Biochemist: The target is restriction endonuclease subunit R from Bacteroidota, possibly just one domain of it.

Target sequence: MLLELNFLQFQSNLRLSKSGASSFVFDPIRRKEVALTPEELLRQLVLQYLLEEKKYPSHRIRSEVGIEVNGLRRRCDLVVYDADVKPWLLVECKSPKVALDQSTFEQAARYNLRLRAPFLAVTNGLATYCCALDFEQERFEYLGELPGYPGNIQ

Starting minibinder: QEEEEDAGLTRAERSTRAFLRVILQMKEQVEERRRRRRRGGGEEEEELEELIEIYEDLYEEFAQ

Structure prediction before any mutation:
């Protein structure tokens, strides 16, 4: 199930700057300016979506981070952690030049089952897929939206 | 079965063109803000001009 998420609505939230011939964007998670590339632009727009549309707490998000679960290591573009500081949503930001379809997403889902995060999203900025991962059944189920954050709701 | 022999563009090329249009749309939004200013000059105009240059550079980098 393909999602059509509007990342562009958060363009004005980005803090862009130039230094000489080089352009930069401020990363509020890493609290520093990083080089502005098409891939970084996408990552920052997705980050703003998580912060503003999904209201994920910023202190639970890591950018360009390695995670290790049961001896399996993986570098992720964005990781959202739950209240117990366990990986909860993994987000892969593919190059916008790479086509993203259902079969490509399903390969990523099968690979990520072993990381045991309950949710996975993959986007190239134009196409987005999101699923819940069922580790017991070794299955995944497509979601119609990114999941709601599991913080203390009571 | 990666590309369409009789369609012209591959799926990767279509994705690239679509995202280039996204970058141009971002630039257009900044240009509209600049055009809407009632008072000229000063730091605000220069900031909008810098943003336009940033999107132009990004477009050229991505198009390569």
């Amino acid at each position: 199930m393909l999602l059509e998420l509007n990342f562009l609505q958060f363009q004005s939230n980005l803090r862009l700057s130039k230094s000489g011939a080089s352009s930069f964007v401020f990363d509020p998670i890493r609290r520093k300016e990083v080089a502005l590339t098409p891939e970084e632009l996408l990552r920052q727009l997705v980050l703003q979506y998580l912060l503003e549309e999904k209201k994920y707490p910023s202190h639970r998000i890591r950018s360009e981070v390695g995670i290790e679960v049961n001896g399996l290591r993986r570098r992720c573009d964005l990781v959202v952690y739950d209240a117990d500081v366990k990986p909860w949503l993994l987000v892969e930001c593919k190059s916008p030049k790479v086509a993203l379809d259902q079969s490509t997403f399903e390969q990523a889902a099968r690979y990520n089952l072993r990381l045991r995060a309950p949710f996975l999203a993959v986007t190239n900025g134009l196409a987005t897929y999101c699923c819940a991962l069922d580790f017991e059944q070794e299955r995944f189920e497509y979601l119609g939206e990114l999941p709601g954050y599991p913080g203390n709701i009571q | 079965q990666e590309e369409e022999e009789d369609a012209g563009l591959t799926r990767a090329e279509r994705s690239t063109r679509a995202f280039l249009r996204v970058i141009l749309q971002m630039k257009e939004q900044v240009e509209e803000r600049r055009r809407r200013r009632r008072r000229g000059g000063g730091e605000e105009e220069e900031e909008l001009e810098e943003l336009i240059e940033i999107y132009e550079d990004l477009y050229e980098e991505f198009a390569q």

Structural biologist: All structures and binding outcomes here are computational estimates, and none has been measured.

Biochemist: The first step is I54R. Ile54, on the binder's second helix, rests against target Leu16, Ser17, Lys18 and Ser23. Does arginine help or harm binding?

Structural biologist: It harms predicted binding badly, and no reliable bound arrangement emerges. A long, charged side chain probably fits this strand surface poorly, especially beside the target's positive Lys18.

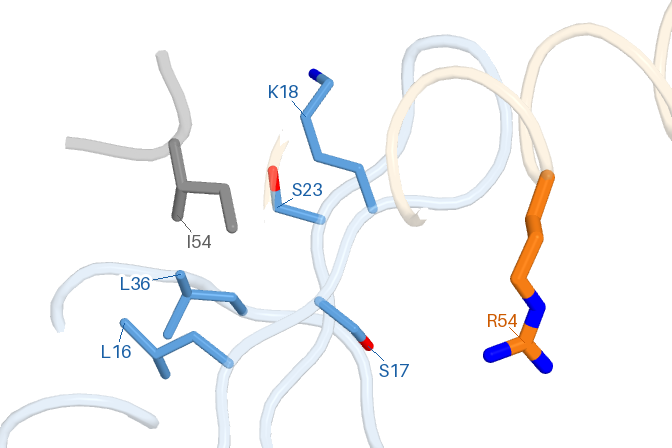
I54R overlaid on the earlier pose near target Leu16, Ser17, Lys18 and Ser23, with the old side chain gray, the new one orange and target residues blue. These views use one predicted model apiece and draw its polar contacts as dashes; the discussion ignores those that don't recur across predictions.

Biochemist: Take A18E+D57G+L58Y. Binder Ala18, on the first helix, touches target Leu126. On the second, Asp57 forms a salt bridge with target Lys18, and Leu58 meets target Leu36, Thr37, Pro38 and Leu41. Is this tolerated without loss of affinity?

Structural biologist: No, predicted affinity drops sharply, with no trustworthy complex. Charge beside a leucine, a lost salt bridge and a bulky ring could each contribute.

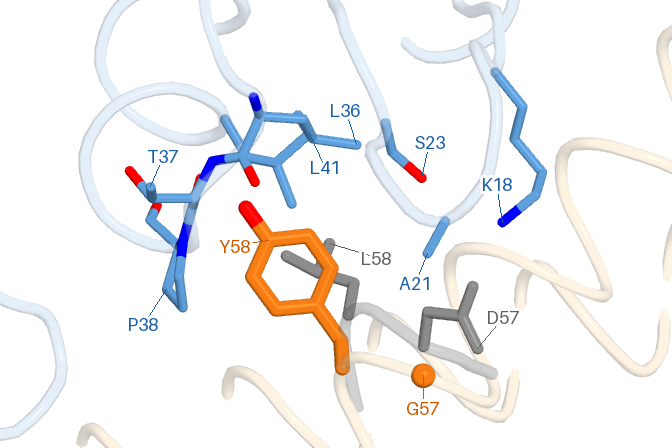
L58Y and D57G overlaid on the earlier pose near target Lys18, Leu36, Pro38 and Leu41.

Biochemist: In E50R+L51F+Y55L, binder Glu50 lies against target Lys18, Leu51 and Tyr55 both touch target Leu16, and Tyr55 hydrogen-bonds to target Gln11. If built, would this beat the working design?

Structural biologist: Probably not; it is expected to fall far short, and its placement is uncertain. Arginine may repel Lys18, and leucine lacks tyrosine's hydroxyl, but the effects can't be separated.

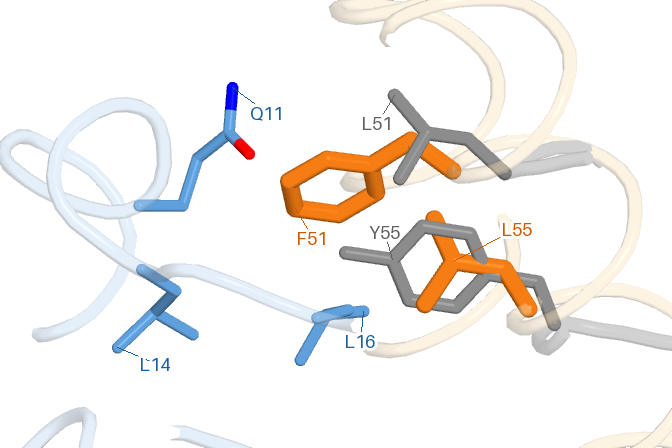
L51F and Y55L beside target Gln11, Leu14 and Leu16.

Biochemist: Glu61, late in the binder's second helix, only grazes target Leu36, Thr37 and Pro38. Does E61N compromise recognition?

Structural biologist: No, predicted recognition improves, and this becomes the working design. Asn61 has no lasting contact, but binder Gln25 now meets target Leu8, and binder Glu53 forms a salt bridge with target Lys18. Any benefit seems indirect.

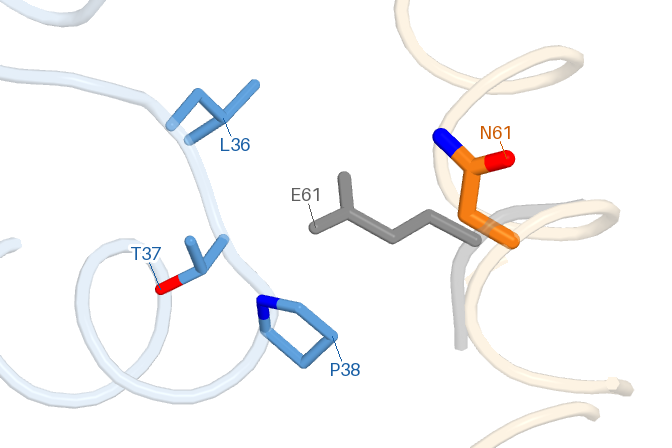
E61N beside target Leu36, Thr37 and Pro38.

Biochemist: D57A replaces the binder aspartate paired with target Lys18. Plainly, does it help or harm?

Structural biologist: It does great harm in the prediction, leaving no dependable pose. Alanine cannot form the salt bridge, so that charge pair likely helps anchor the second helix.

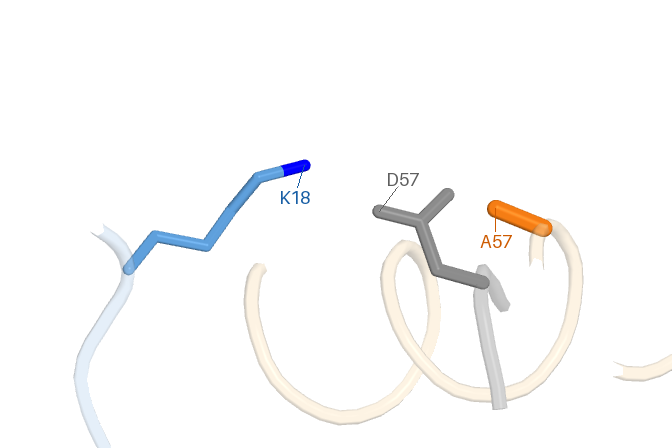
D57A overlaid on the earlier pose beside target Lys18.

Biochemist: Met26, on the binder's first helix, nestles among target Leu8, Gln11, Leu41 and Leu45, with a backbone hydrogen bond to Gln11. Is M26I tolerated?

Structural biologist: No, much of the predicted affinity is lost, and the complex is unresolved. Isoleucine is hydrophobic too, but shorter and branched near the backbone, so it may not reach where flexible methionine does.

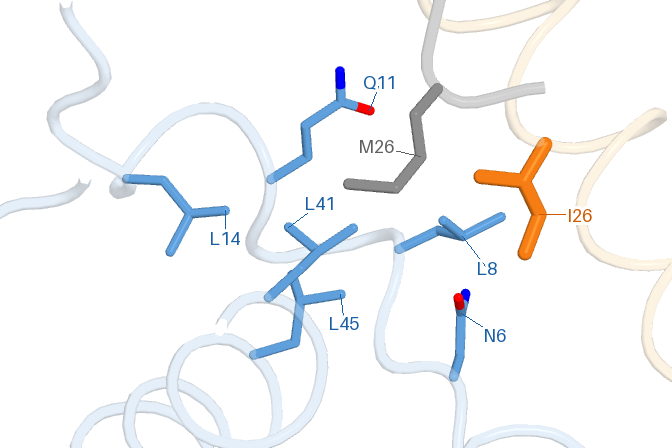
M26I overlaid on the earlier pose among target Leu8, Gln11, Leu41 and Leu45.

Biochemist: A turn along, binder Gln29 leans on target Gln11. Would a Q29N variant outdo the working design?

Structural biologist: Most likely, yes; it is predicted to bind better and is carried forward. Asn29 hydrogen-bonds to Gln11, presumably because the shorter side chain puts its amide at a suitable distance.

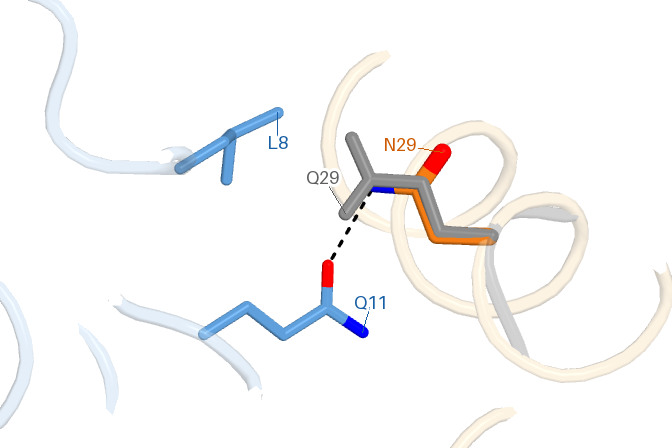
Q29N beside target Leu8 and Gln11.

Biochemist: Ser15, on the binder's first helix, hydrogen-bonds to the backbone of target Pro96. Does S15T compromise recognition?

Structural biologist: No, modelled recognition is about the same, so serine stays. Thr15 trades that bond for packing against target Lys97, Val98, Ala99 and Leu126, while binder Thr16 loses touch with Lys97. The gains and losses may cancel.

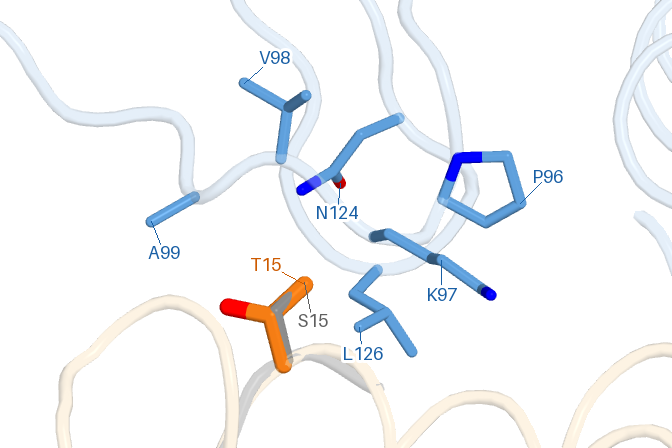
S15T beside target Pro96, Lys97, Val98, Ala99 and Leu126.

Biochemist: Now R11G+F19T+L51Q. Binder Arg11, on the first helix, touches target Ala99 and forms a salt bridge with Asp101. Binder Phe19 covers target Leu41, Pro96 and Leu126, and Leu51 meets target Leu16. Help or harm?

Structural biologist: Severe harm, by prediction, with no convincing docking. Making two hydrophobic contact residues polar is a plausible cause, though glycine could also loosen the helix.

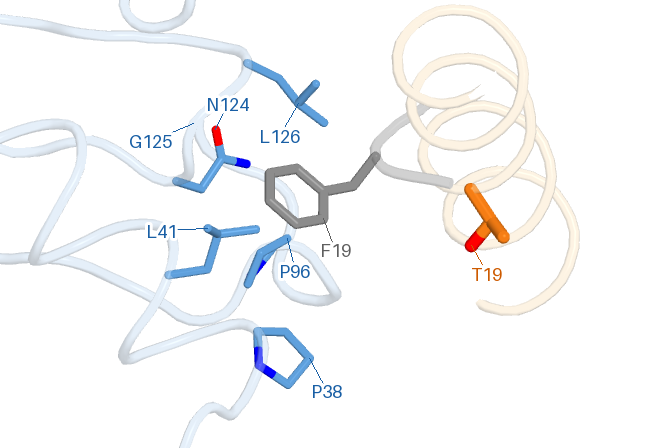
F19T overlaid on the earlier pose near target Leu41, Pro96 and Leu126.

Biochemist: S15A+L58F+F62I changes the binder serine bonded to target Pro96, the leucine against target Pro38 and its neighbours, and Phe62. That second-helix residue contacts target Pro38, Pro96 and Lys97, with a backbone hydrogen bond to Lys97. Is affinity preserved?

Structural biologist: No, computed affinity falls steeply, and the binder has no well-defined position. Reshaping two adjacent hydrophobic contacts may spoil the fit, but this step can't assign blame.

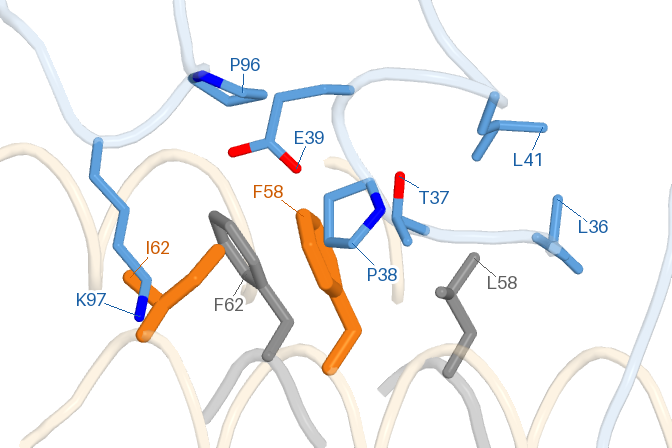
L58F and F62I overlaid on the earlier pose near target Leu36, Pro38, Pro96 and Lys97.

Biochemist: R11E reverses the charge of the binder arginine that meets target Ala99 and Asp101. Would that variant bind better?

Structural biologist: Probably not; the two are predicted to be about even, and the working design stands. Glu11 has no salt bridge and only brushes Ala99, suggesting the Asp101 pairing adds little.

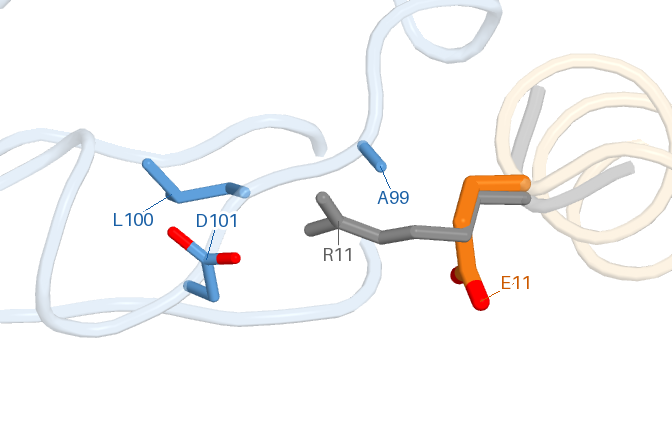
R11E beside target Ala99 and Asp101.

Biochemist: L58F alone enlarges the binder side chain against target Leu36, Thr37, Pro38 and Leu41. Is recognition compromised?

Structural biologist: Yes, heavily, in the model, and no credible pose remains. The site seems too tight for an aromatic ring, which would fit the earlier losses involving phenylalanine or tyrosine here.

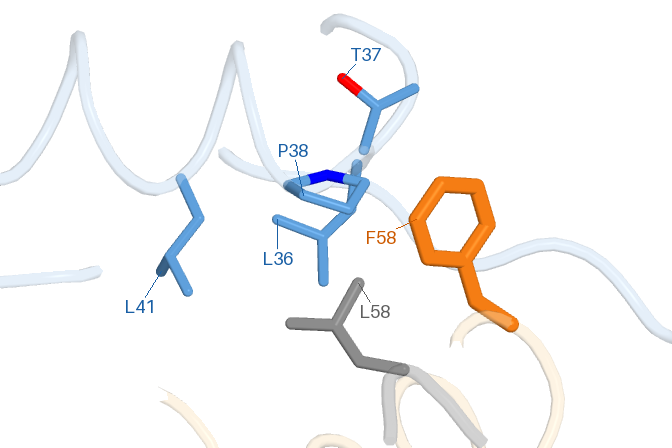
L58F overlaid on the earlier pose near target Leu36, Thr37, Pro38 and Leu41.

Biochemist: R11L+M26Y+F62V replaces the binder's arginine by target Asp101, its methionine among the target leucines, and its phenylalanine against target Pro38 and Pro96. Does it help or harm?

Structural biologist: It harms predicted binding greatly, and the arrangement is unclear. Since position 11 accepts a charge reversal, I suspect crowding by tyrosine or a gap left by valine, though neither is isolated.

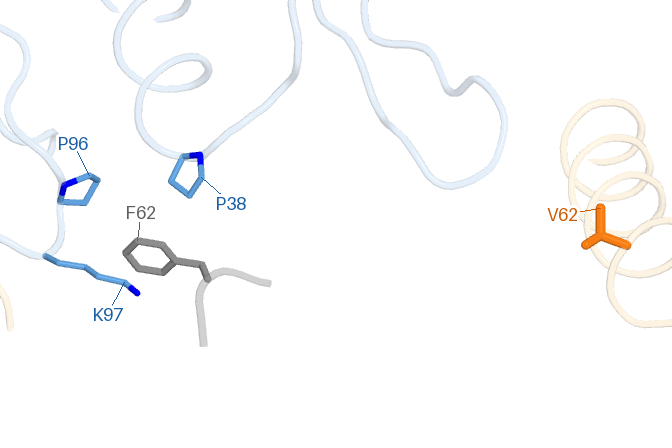
F62V overlaid on the earlier pose near target Pro38, Pro96 and Lys97.

Biochemist: Binder Ala18 sits against target Leu126. Is A18F accepted without losing affinity?

Structural biologist: No, the expected loss is large. The binder shifts, Phe18 finds no consistent partner, and binder Arg11 loses its salt bridge to target Asp101. There is probably too little room for a ring in the original arrangement.

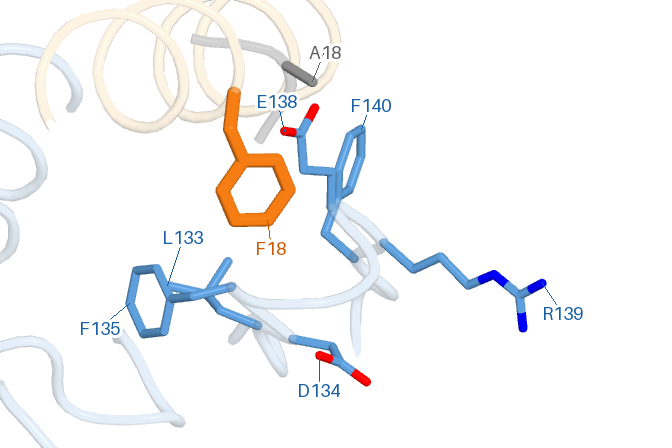
A18F near target Leu133, Phe135 and Phe140, with the earlier binder overlaid on the variant's pose.

Biochemist: F62L puts leucine where the binder's ring meets target Pro38, Pro96 and Lys97. If made, would it beat the working design?

Structural biologist: Probably not; the prediction puts it far behind, without a reliable complex. Hydrophobicity alone seems insufficient. Prolines pack well against aromatic faces, which leucine cannot offer.

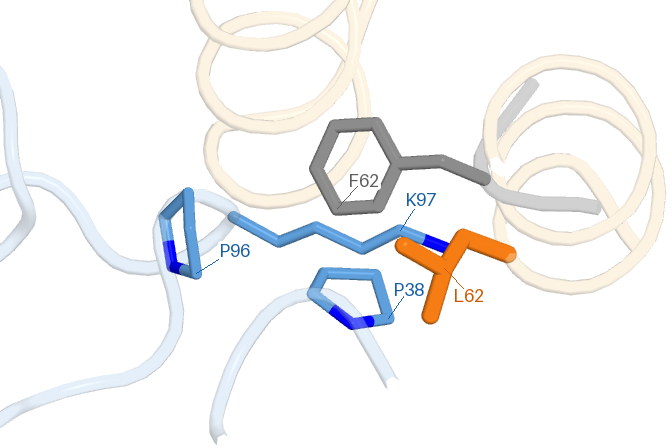
F62L overlaid on the earlier pose near target Pro38, Pro96 and Lys97.

Biochemist: Gln1, in the loop at the binder's N-terminus, has no persistent target contact. Does Q1R compromise recognition?

Structural biologist: Yes, predicted recognition is much worse, and the docking becomes uncertain. The contacts don't explain this. The modelled pose may be easily upset, which calls for caution in explaining the other large losses.

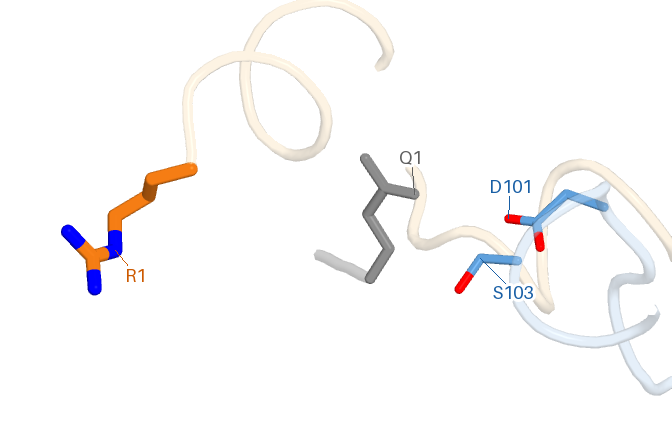
Q1R overlaid on the earlier pose near target Asp101 and Ser103.

Biochemist: F62N swaps the binder's ring against target Pro38, Pro96 and Lys97 for a small amide. Help or harm?

Structural biologist: It is predicted to do major harm, with no believable placement. Like the aliphatic replacements, asparagine probably lacks the broad, flat surface these prolines suit.

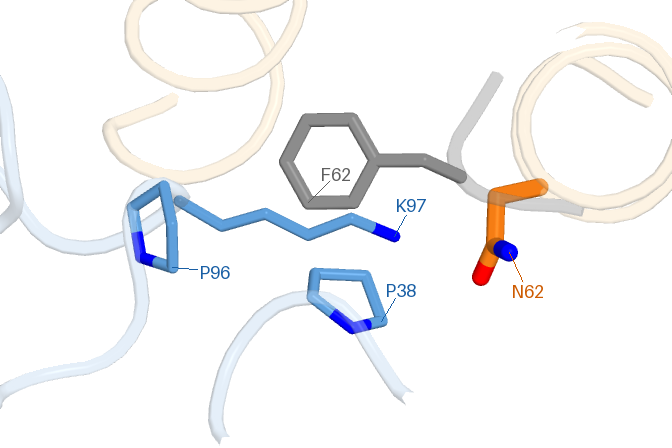
F62N overlaid on the earlier pose near target Pro38, Pro96 and Lys97.

Biochemist: S15A alone removes the binder hydroxyl bonded to the backbone of target Pro96. Is it tolerated?

Structural biologist: Yes, with predicted affinity essentially unchanged, and the working design keeps serine. Ala15 only skims target Pro96 through Ala99, and Leu126. As with threonine, the hydrogen bond appears dispensable.

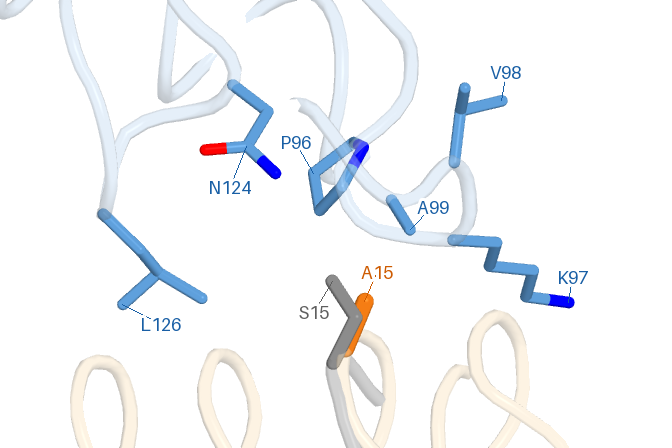
S15A beside target Pro96, Lys97, Val98, Ala99 and Leu126.

Biochemist: In R11P+E50M+N61E, binder Arg11 meets target Ala99 and Asp101, Glu50 lies against target Lys18 and now hydrogen-bonds to its backbone, and Asn61 has no regular partner. Would this variant beat the working design?

Structural biologist: Most likely, yes; predicted binding improves, and it is kept. Pro11 just brushes Ala99, Met50 packs against target Ser17 and Lys18, and the restored Glu61 touches target Pro38. Binder Ser15 gains a hydrogen bond to target Asn124, while Leu58 loses contact with target Leu41. Methionine may cover the strand better, but no substitution can be credited alone.

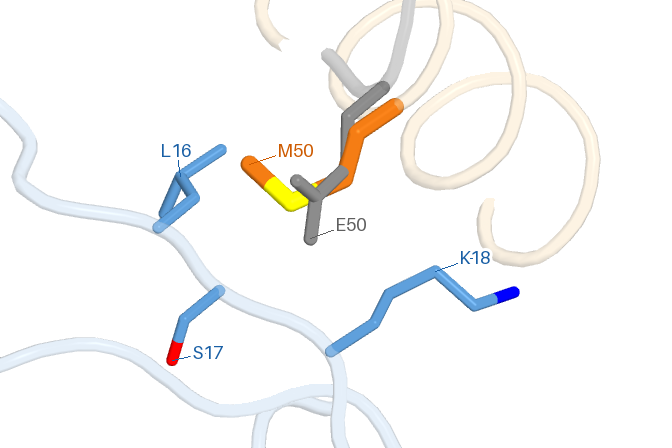
E50M beside target Leu16, Ser17 and Lys18.

Biochemist: Which design is best overall?

Structural biologist: That one, which differs from the start by R11P+Q29N+E50M, since position 61 is glutamate again. It is predicted to bind far better than the starting design, with a confidently modelled interface.

Final sequence: QEEEEDAGLTPAERSTRAFLRVILQMKENVEERRRRRRRGGGEEEEELEMLIEIYEDLYEEFAQ

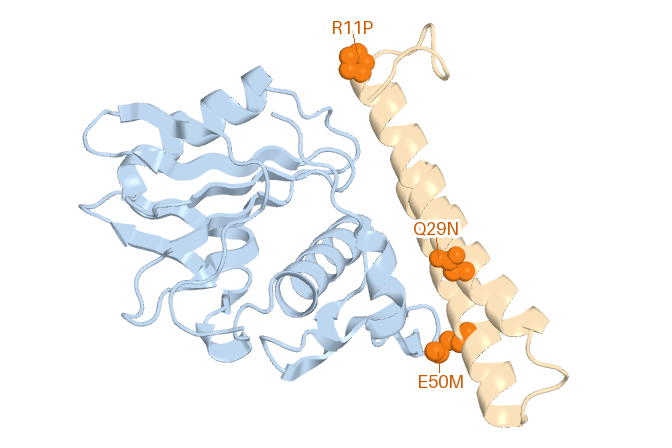
The final complex, with the target pale blue, the binder pale orange and side chains that differ from the start as orange spheres.

Biochemist: So what does this target want from a binder?

Structural biologist: The predictions favor closely fitted hydrophobic side chains on both helices. On the first, that means flexible Met26 among target Leu8, Leu41 and Leu45, small Ala18 against target Leu126, and probably Phe19 over target Pro96. On the second, it means Ile54 on the target's strands, Leu58 by target Pro38, and aromatic Phe62 against both prolines. Leu51, Met50 and Tyr55 add contacts, though none is changed alone.

The favored polar partners are binder Asp57 for target Lys18 and binder Asn29 for target Gln11, which Tyr55 also hydrogen-bonds. Binder position 11 is permissive, and 15 accepts serine, threonine or alanine. The predictions argue against rings at binder positions 18 and 58, isoleucine at 26, arginine at 54 or, for unclear reasons, at 1, and giving up either the acid at 57 or the ring at 62.